# Minibinder variants against a Legionella pneumophila nucleoside triphosphate pyrophosphatase

Target pyrophosphatase: MSKFLQQKPIILASSSTIRHKLMKSLGLDFLVVPSNCNEEEIKTRHNSDELVKLGITLAKIKALDVSQHYPEHYIIAADQLCIADKRVFNKPLNHQTAVSHLRELSGKQHQQIACLCIVKESKILWQYHETATLTLHHLSEKTIEAYLQAEKPYQSCGAYQYEGLGKWLFKEVQGSEDTILGLPLMPLVNALVNLKVVGI

Starting minibinder, 63 residues: MKTDEEIKKDYERLIEILRELGDKEQEEETKEFYREAGLSESLSKILDNHLKKYGEKLKKARQ

Predicted starting complex, target first:
Amino acid sequence: MSKFLQQKPIILASSSTIRHKLMKSLGLDFLVVPSNCNEEEIKTRHNSDELVKLGITLAKIKALDVSQHYPEHYIIAADQLCIADKRVFNKPLNHQTAVSHLRELSGKQHQQIACLCIVKESKILWQYHETATLTLHHLSEKTIEAYLQAEKPYQSCGAYQYEGLGKWLFKEVQGSEDTILGLPLMPLVNALVNLKVVGI
Amino acid sequence: MKTDEEIKKDYERLIEILRELGDKEQEEETKEFYREAGLSESLSKILDNHLKKYGEKLKKARQ
């Protein structure tokens, strides 16, 4: 694989298949080292109603967890929040929860907030968040069941995969697809250039 | 695994070190972690790493 313009070693601190694909689309050479942090513990102990700060903090904690073992790498980490009516929708993890989530989001507007950071030597060098706003069609129980059986999106916040069959669920989308997928590429590209990880 | 009280002591020690170093940016960052991550195991690991890093930095600054 070409190391087109890349000058510094990179780690993606995420197990997300779609974030891996997005990083690959940039022609970057990187390692994948998921963090070992307990995100549920952090969310349970969280004592602030500022959800964007929670998402940025989760991204930073994941990057710092990896950076302590890889001080010479630029660590890219991300976290994604799916929010409707001030409620965070976590990964549903099973069919019954996914049905419940789609029922609640049906016919409503919600937000996907992508939170990103870059860390090196346990120092936060850049942080960023970006919001996409999505409106679902009014979904019948038949449609919800058919979608879930076809896609089984139990590891995706909001109980859908926008990169797949999930596009059929939406009446309107405002914001970039990259943000919905969890890694807004243009801000990331600019950050890597500014940090001289990539030279142009 | 550290208790909540032990994590709080580590936080307070790190804040004191950062203030003595005059690192206001890292001090504010550490306060934000404390507010948002609570007394979690993840925060405890961050504090341990930072205490080592900034503790060494403070020792060098005193020489």

The site is mostly helical. Target Ile42, Ile61 and Leu64 offer hydrophobic surface among polar and charged neighbors, including target Arg45, His46 and Lys60, and the site extends to target residues 121–124. The binder meets it mainly through helices 2 and 3 and their connecting loop.

All structures are modeled, and every statement about binding is a prediction rather than a measurement. Residues belong to the binder unless marked as the target's. Each mutant is built on and compared with the working design, the best sequence so far.

## 1. Leu39→Glu/Ser40→Trp

In the loop, the Leu39 backbone hydrogen-bonds to target Arg45, and Ser40 rests against target Glu41. The mutant ranks worse. Glu39 keeps the backbone bond and Trp40 adds contact with target Ile42 and Arg45, but Asp4 loses its salt bridge to that arginine. The bulky indole may disturb neighboring contacts.

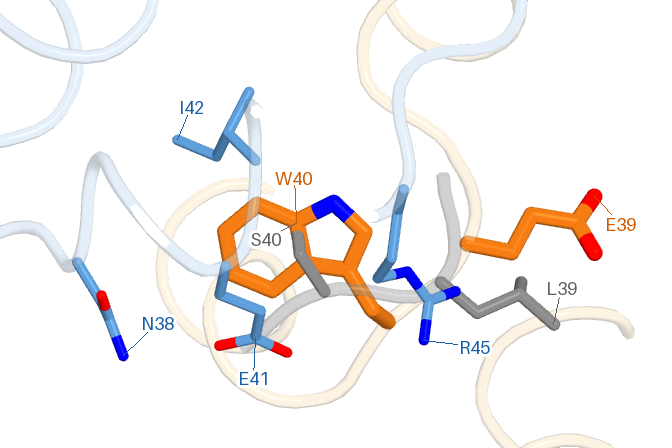
Leu39→Glu/Ser40→Trp near target Glu41, Ile42 and Arg45, with old side chains gray, new ones orange and target residues blue. These views use one predicted model apiece and draw its polar contacts as dashes; the description keeps to bonds found in a majority of the models.

## 2. Glu36→Trp/Gly38→Asp

Glu36, on helix 2, hydrogen-bonds to target His46 and lies against target Lys53 and Thr57; loop residue Gly38 grazes target Arg45. Computed binding goes down sharply. Trp36 covers more surface but lacks the side-chain hydrogen bond, while Asp38 replaces Asp4 as the salt-bridge partner of target Arg45. The added contacts apparently cannot repay these losses.

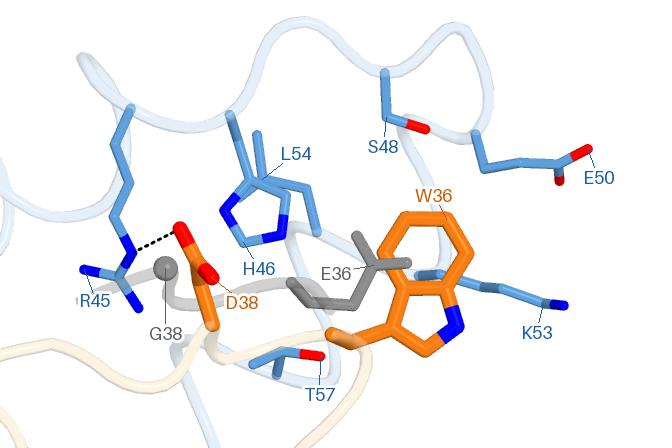
Glu36→Trp/Gly38→Asp beside target Arg45, His46 and Lys53.

## 3. Glu32→Leu/Ser42→Tyr

Glu32, on helix 2, scarcely reaches target Lys53, while Ser42, on helix 3, sits against target Ile42. This mutant is expected to be a much weaker binder. It has no reliable bound position, so contacts cannot explain the result.

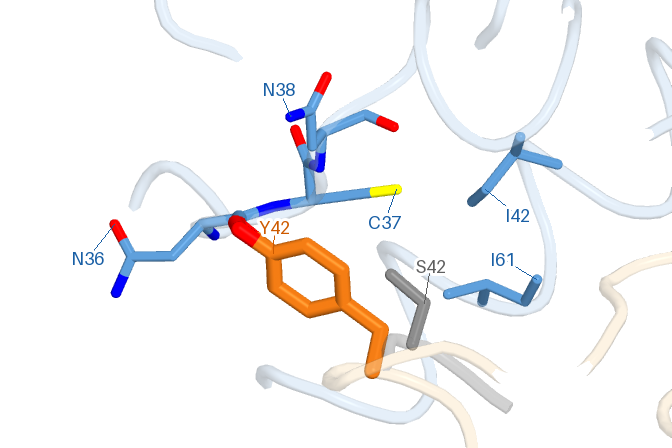
Ser42→Tyr with target Cys37, Asn38 and Ile42.

## 4. Ala37→Tyr/Ser40→Arg

Ala37, on helix 2, lightly brushes target Ile42, Arg45, Thr57 and Ile61; Ser40 contacts target Glu41. Predicted affinity decreases greatly, and the binder's placement is uncertain. Two large side chains may not fit where small ones sat.

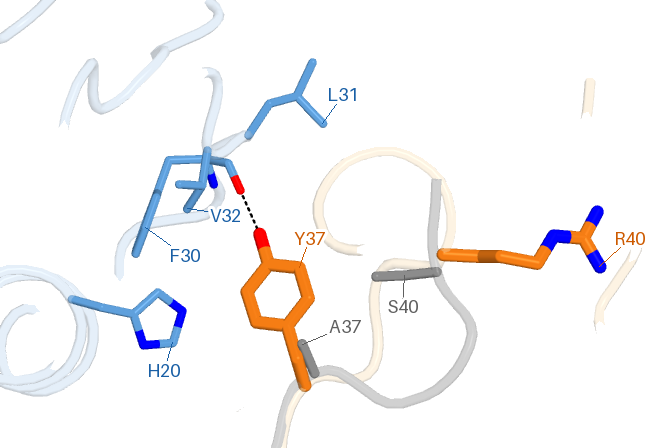
Ala37→Tyr/Ser40→Arg near target His20, Phe30 and Leu31, with the old binder superimposed on the new pose.

## 5. Ser42→Phe/Ile46→Val

On helix 3, Ser42 touches target Ile42, and Ile46 meets target Ile61 and Leu64. The calculation strongly disfavors the pair. Phe42 reaches additional target residues, but Val46 retains only target Ile61, and Glu29 loses its salt bridge to target Lys60. The ring may alter how the binder sits, though neither edit is isolated.

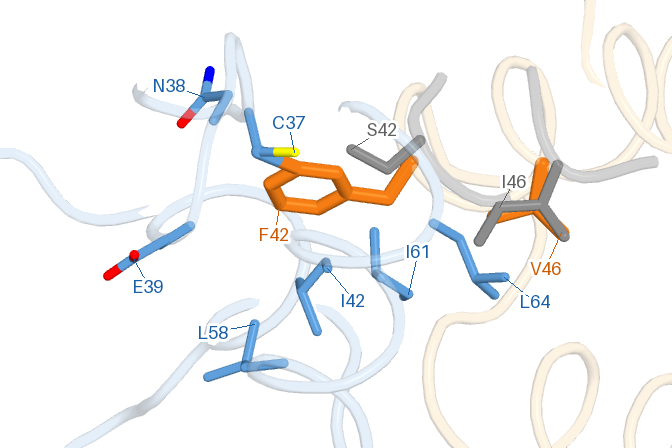
Ser42→Phe/Ile46→Val among target Ile42, Ile61 and Leu64.

## 6. Arg35→Leu/Glu36→Phe

Arg35, on helix 2, has marginal contact with target Asn47, and Glu36 bonds to target His46. Computed binding goes down. Leu35 finds no steady partner, and Phe36 lies against the histidine without either hydrogen bond. Aromatic packing seems a poor substitute for those bonds.

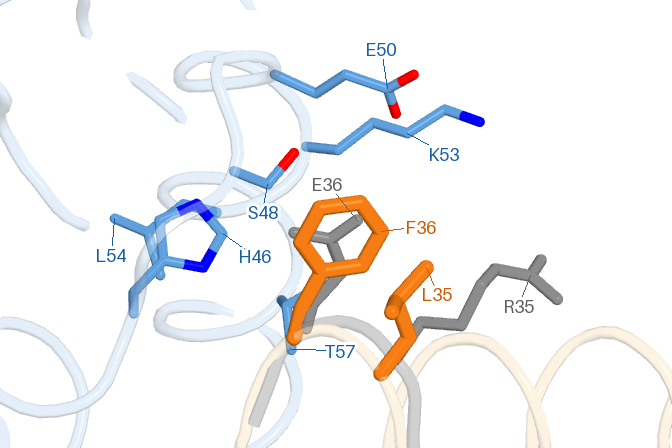
Arg35→Leu/Glu36→Phe near target His46, Glu50 and Lys53.

## 7. Asp4→Tyr/Ala37→Tyr/Leu39→Asp

Target Arg45 pairs with Asp4 of helix 1, bonds to the Leu39 backbone and just reaches Ala37. The mutant ranks far worse. No dependable pose emerges, so crowding at position 37 and removal of the Asp4 charge are only possible causes.

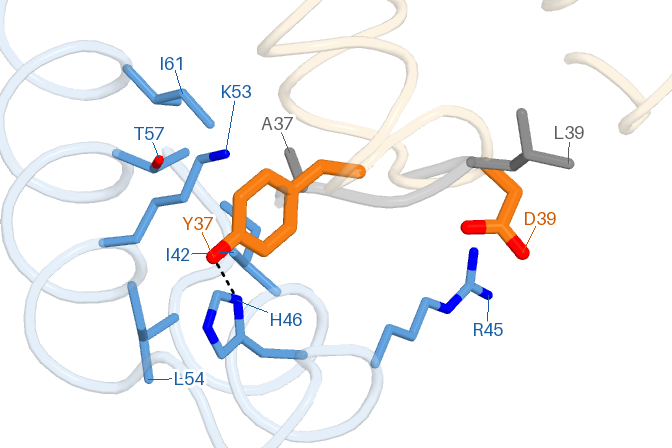
Ala37→Tyr/Leu39→Asp with target Ile42, Arg45 and Thr57.

## 8. Asp4→Tyr/Glu29→Tyr/Ser40→Asn

Asp4 and Glu29 form salt bridges to target Arg45 and Lys60, respectively; Glu29 also touches target Ile124, and Ser40 meets target Glu41. Predicted affinity decreases steeply. Both bridges disappear and the binder shifts, setting Tyr29 against target Ile124 and Gln127 and breaking hydrogen bonds to target Glu41, Arg45 and His46. The charge pairs plausibly help hold it in register. The starting sequence remains the working design.

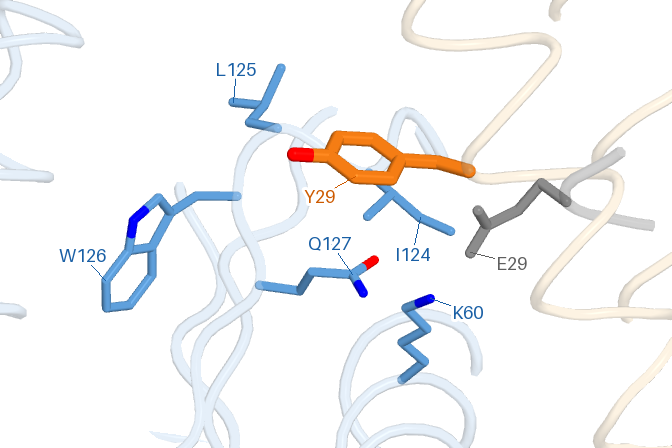
Glu29→Tyr beside target Lys60, Ile124 and Gln127.

## 9. Glu36→Ile/Lys45→Arg/His50→Trp

Glu36 bonds to target His46. On helix 3, Lys45 has no steady partner and His50 skims target Leu64 and Ser122. The mutant is expected to be a stronger binder, and all three edits carry forward. Ile36 keeps the backbone bond and reaches target Leu54, while Arg45 forms a salt bridge with target Asp65. Trp50 covers target Leu64 and hydrogen-bonds to the backbone of target Ser122. Better anchoring of helix 3 is a likely reason, although the credit cannot be divided.

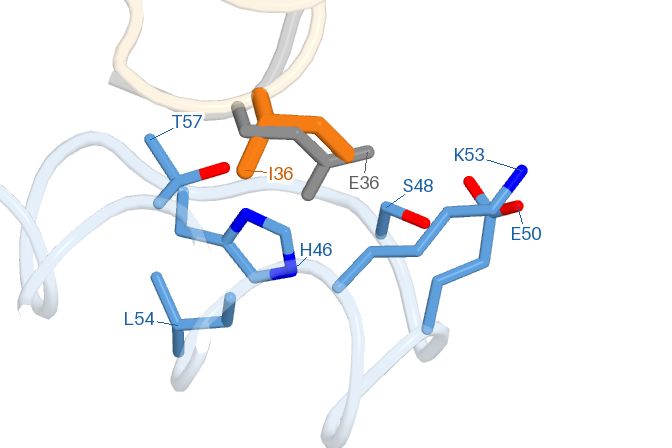
Glu36→Ile among target His46, Lys53, Leu54 and Thr57.

## 10. Ile36→Met/Glu41→Gln

Ile36 contacts target His46, Lys53, Leu54 and Thr57. Binder Glu41, on helix 3, bonds through its backbone to target Glu41, bringing like charges close. Computed binding is essentially unchanged, and neither edit is kept. Met36 has the same partners and Gln41 retains the bond, suggesting that the repulsion costs little.

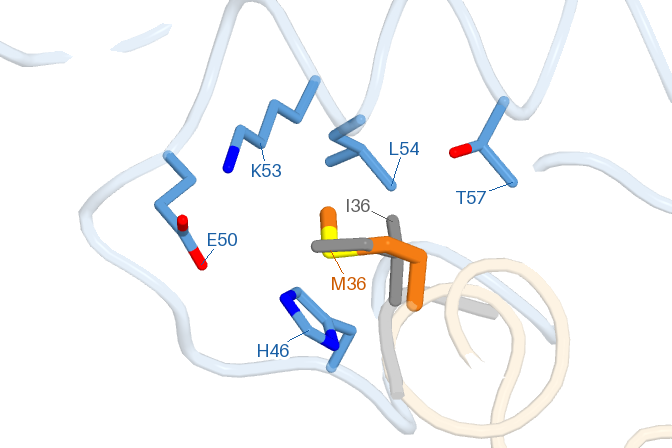
Ile36→Met with target His46, Leu54 and Thr57.

## 11. Glu29→Thr/Ser40→Arg/Ser42→Tyr

Glu29 pairs with target Lys60, and the serines lie against target Glu41 and Ile42. The combination is heavily disfavored by the calculation and cannot be placed reliably. As in earlier mutants, large replacements for these serines may crowd the interface.

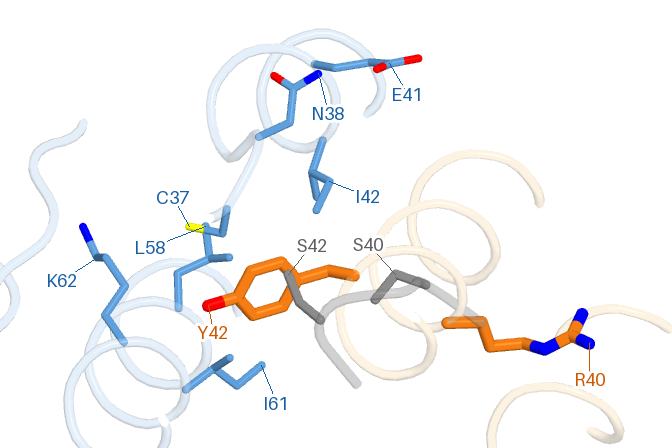
Ser40→Arg/Ser42→Tyr near target Asn38, Glu41 and Ile42.

## 12. Leu39→Pro/Ile46→Val

The Leu39 backbone bonds to target Arg45, and Ile46 rests on target Leu64. The mutant ranks slightly better and becomes the working design. Pro39 gives up the bond, but Val46 touches both target Ile61 and Leu64, and Ser42 and Arg45 gain hydrogen bonds to the backbones of target Asn38 and Asn36, respectively. A stiffer loop or the smaller valine may let helix 3 settle. Valine's tolerance here points toward Phe42 as the liability in mutant 5, though the backgrounds differ.

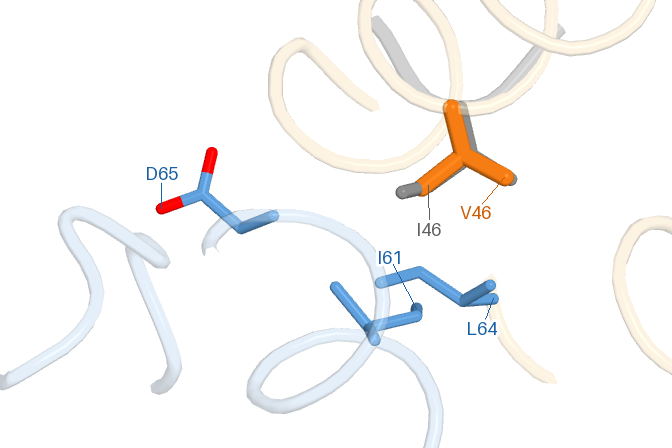
Ile46→Val beside target Ile61, Leu64 and Asp65.

## 13. Glu29→Trp/Phe33→Ile/Glu41→Tyr

Glu29 pairs with target Lys60, Phe33 on helix 2 spans target Lys60, Ile61, Leu64 and Ile124, and the Glu41 backbone bonds to target Glu41. Predicted affinity holds about level, so the working design stays. Trp29 lies on target Lys123 and Ile124, Ile33 covers less surface, and Tyr41 preserves the bond. New packing may offset the lost contacts.

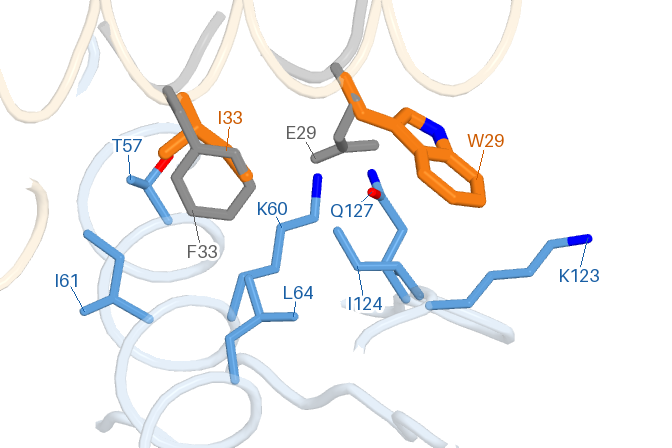
Glu29→Trp/Phe33→Ile with target Lys60, Ile61 and Ile124.

## 14. Arg35→Lys/Ile36→Tyr/Ala37→Thr

Arg35 now pairs with target Glu50, Ile36 contacts a patch including target Leu54, and Ala37 touches target Ile42. The mutant ranks worse and is set aside. Lys35 and Thr37 keep those partners, while Tyr36 loses target Leu54 and hydrogen-bonds to target Glu50. The contacts give no clear cause, though the result echoes the other aromatics at position 36.

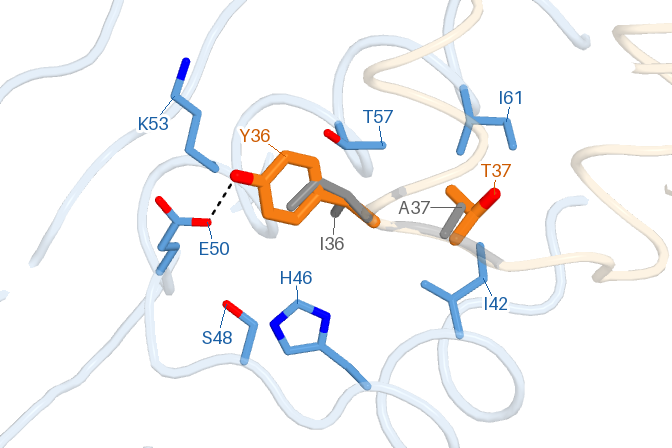
Ile36→Tyr/Ala37→Thr near target Ile42, His46 and Glu50.

## 15. Phe33→Leu/Ile36→Glu

Phe33 spans target Lys60, Ile61, Leu64 and Ile124, and Ile36 hydrogen-bonds to target His46 only through its backbone. Computed binding goes up, and both edits are kept. Glu36 restores the side-chain bond to the histidine, Leu33 sits on target Thr57 and Lys60, and Leu43 reaches target Ile61. The restored bond or an easier fit for leucine may outweigh the loss of the Arg35 salt bridge.

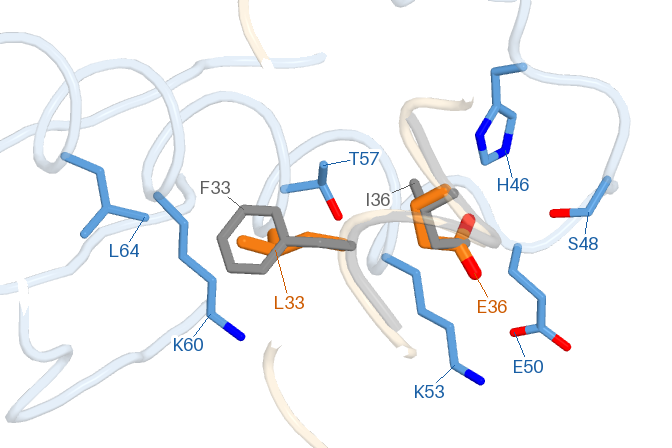
Phe33→Leu/Ile36→Glu beside target His46, Thr57 and Lys60.

## 16. Asp23→Met/Ser40→Thr/Arg45→Lys

Loop residue Asp23 has no steady target contact, Ser40 meets target Glu41, and Arg45 engages target Asn36 and Asp65. The mutant ranks about the same and is not adopted. Met23 remains unengaged, Thr40 adds target Ile42 and Arg45, and Lys45 loses both interactions. Gains and losses may cancel.

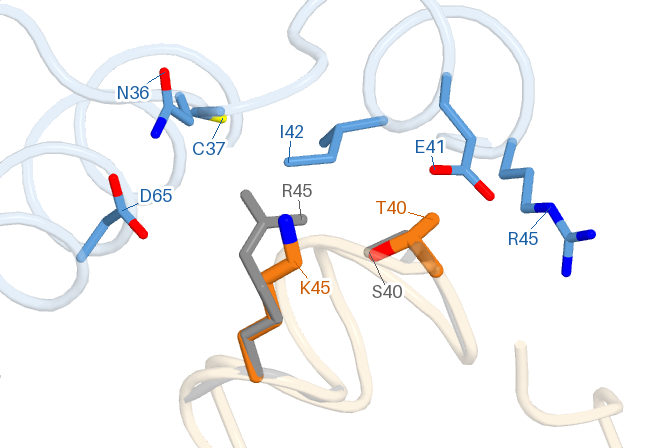
Ser40→Thr/Arg45→Lys with target Asn36, Glu41 and Asp65.

## The resulting design and what the target favors

Mutant 15 is the best overall and ranks far better than the start. It carries Phe33→Leu/Leu39→Pro/Lys45→Arg/Ile46→Val/His50→Trp, with position 36 back at glutamate.

Final sequence: MKTDEEIKKDYERLIEILRELGDKEQEEETKELYREAGPSESLSRVLDNWLKKYGEKLKKARQ

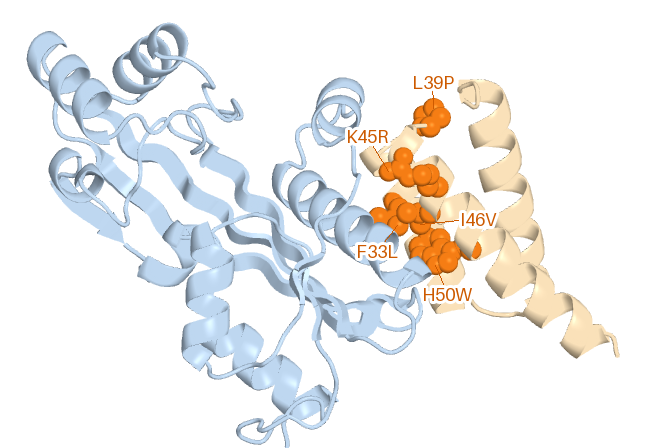
The final complex, with the target pale blue, the binder pale orange and side chains that differ from the start as orange spheres.

The predictions favor a hydrophobic center bordered by polar anchors, although every mutant combines edits and individual preferences are inferred. Aliphatic side chains at 33, 43 and 46 cover target Thr57, Lys60, Ile61 and Leu64, and tryptophan at 50 supplies both packing and a hydrogen bond. Glutamate at 36 suits target His46, with isoleucine or methionine tolerated. Acidic residues at 4, 25 and 29 meet target Arg45, Lys123 and Lys60, and arginine at 45 meets target Asp65, though the bridges from 29 and 45 appear exchangeable for other contacts.

The calculation prefers small residues at 37, 40 and 42. It disfavors mutants with bulky side chains there or aromatics at 36, even when those side chains touch more of the target.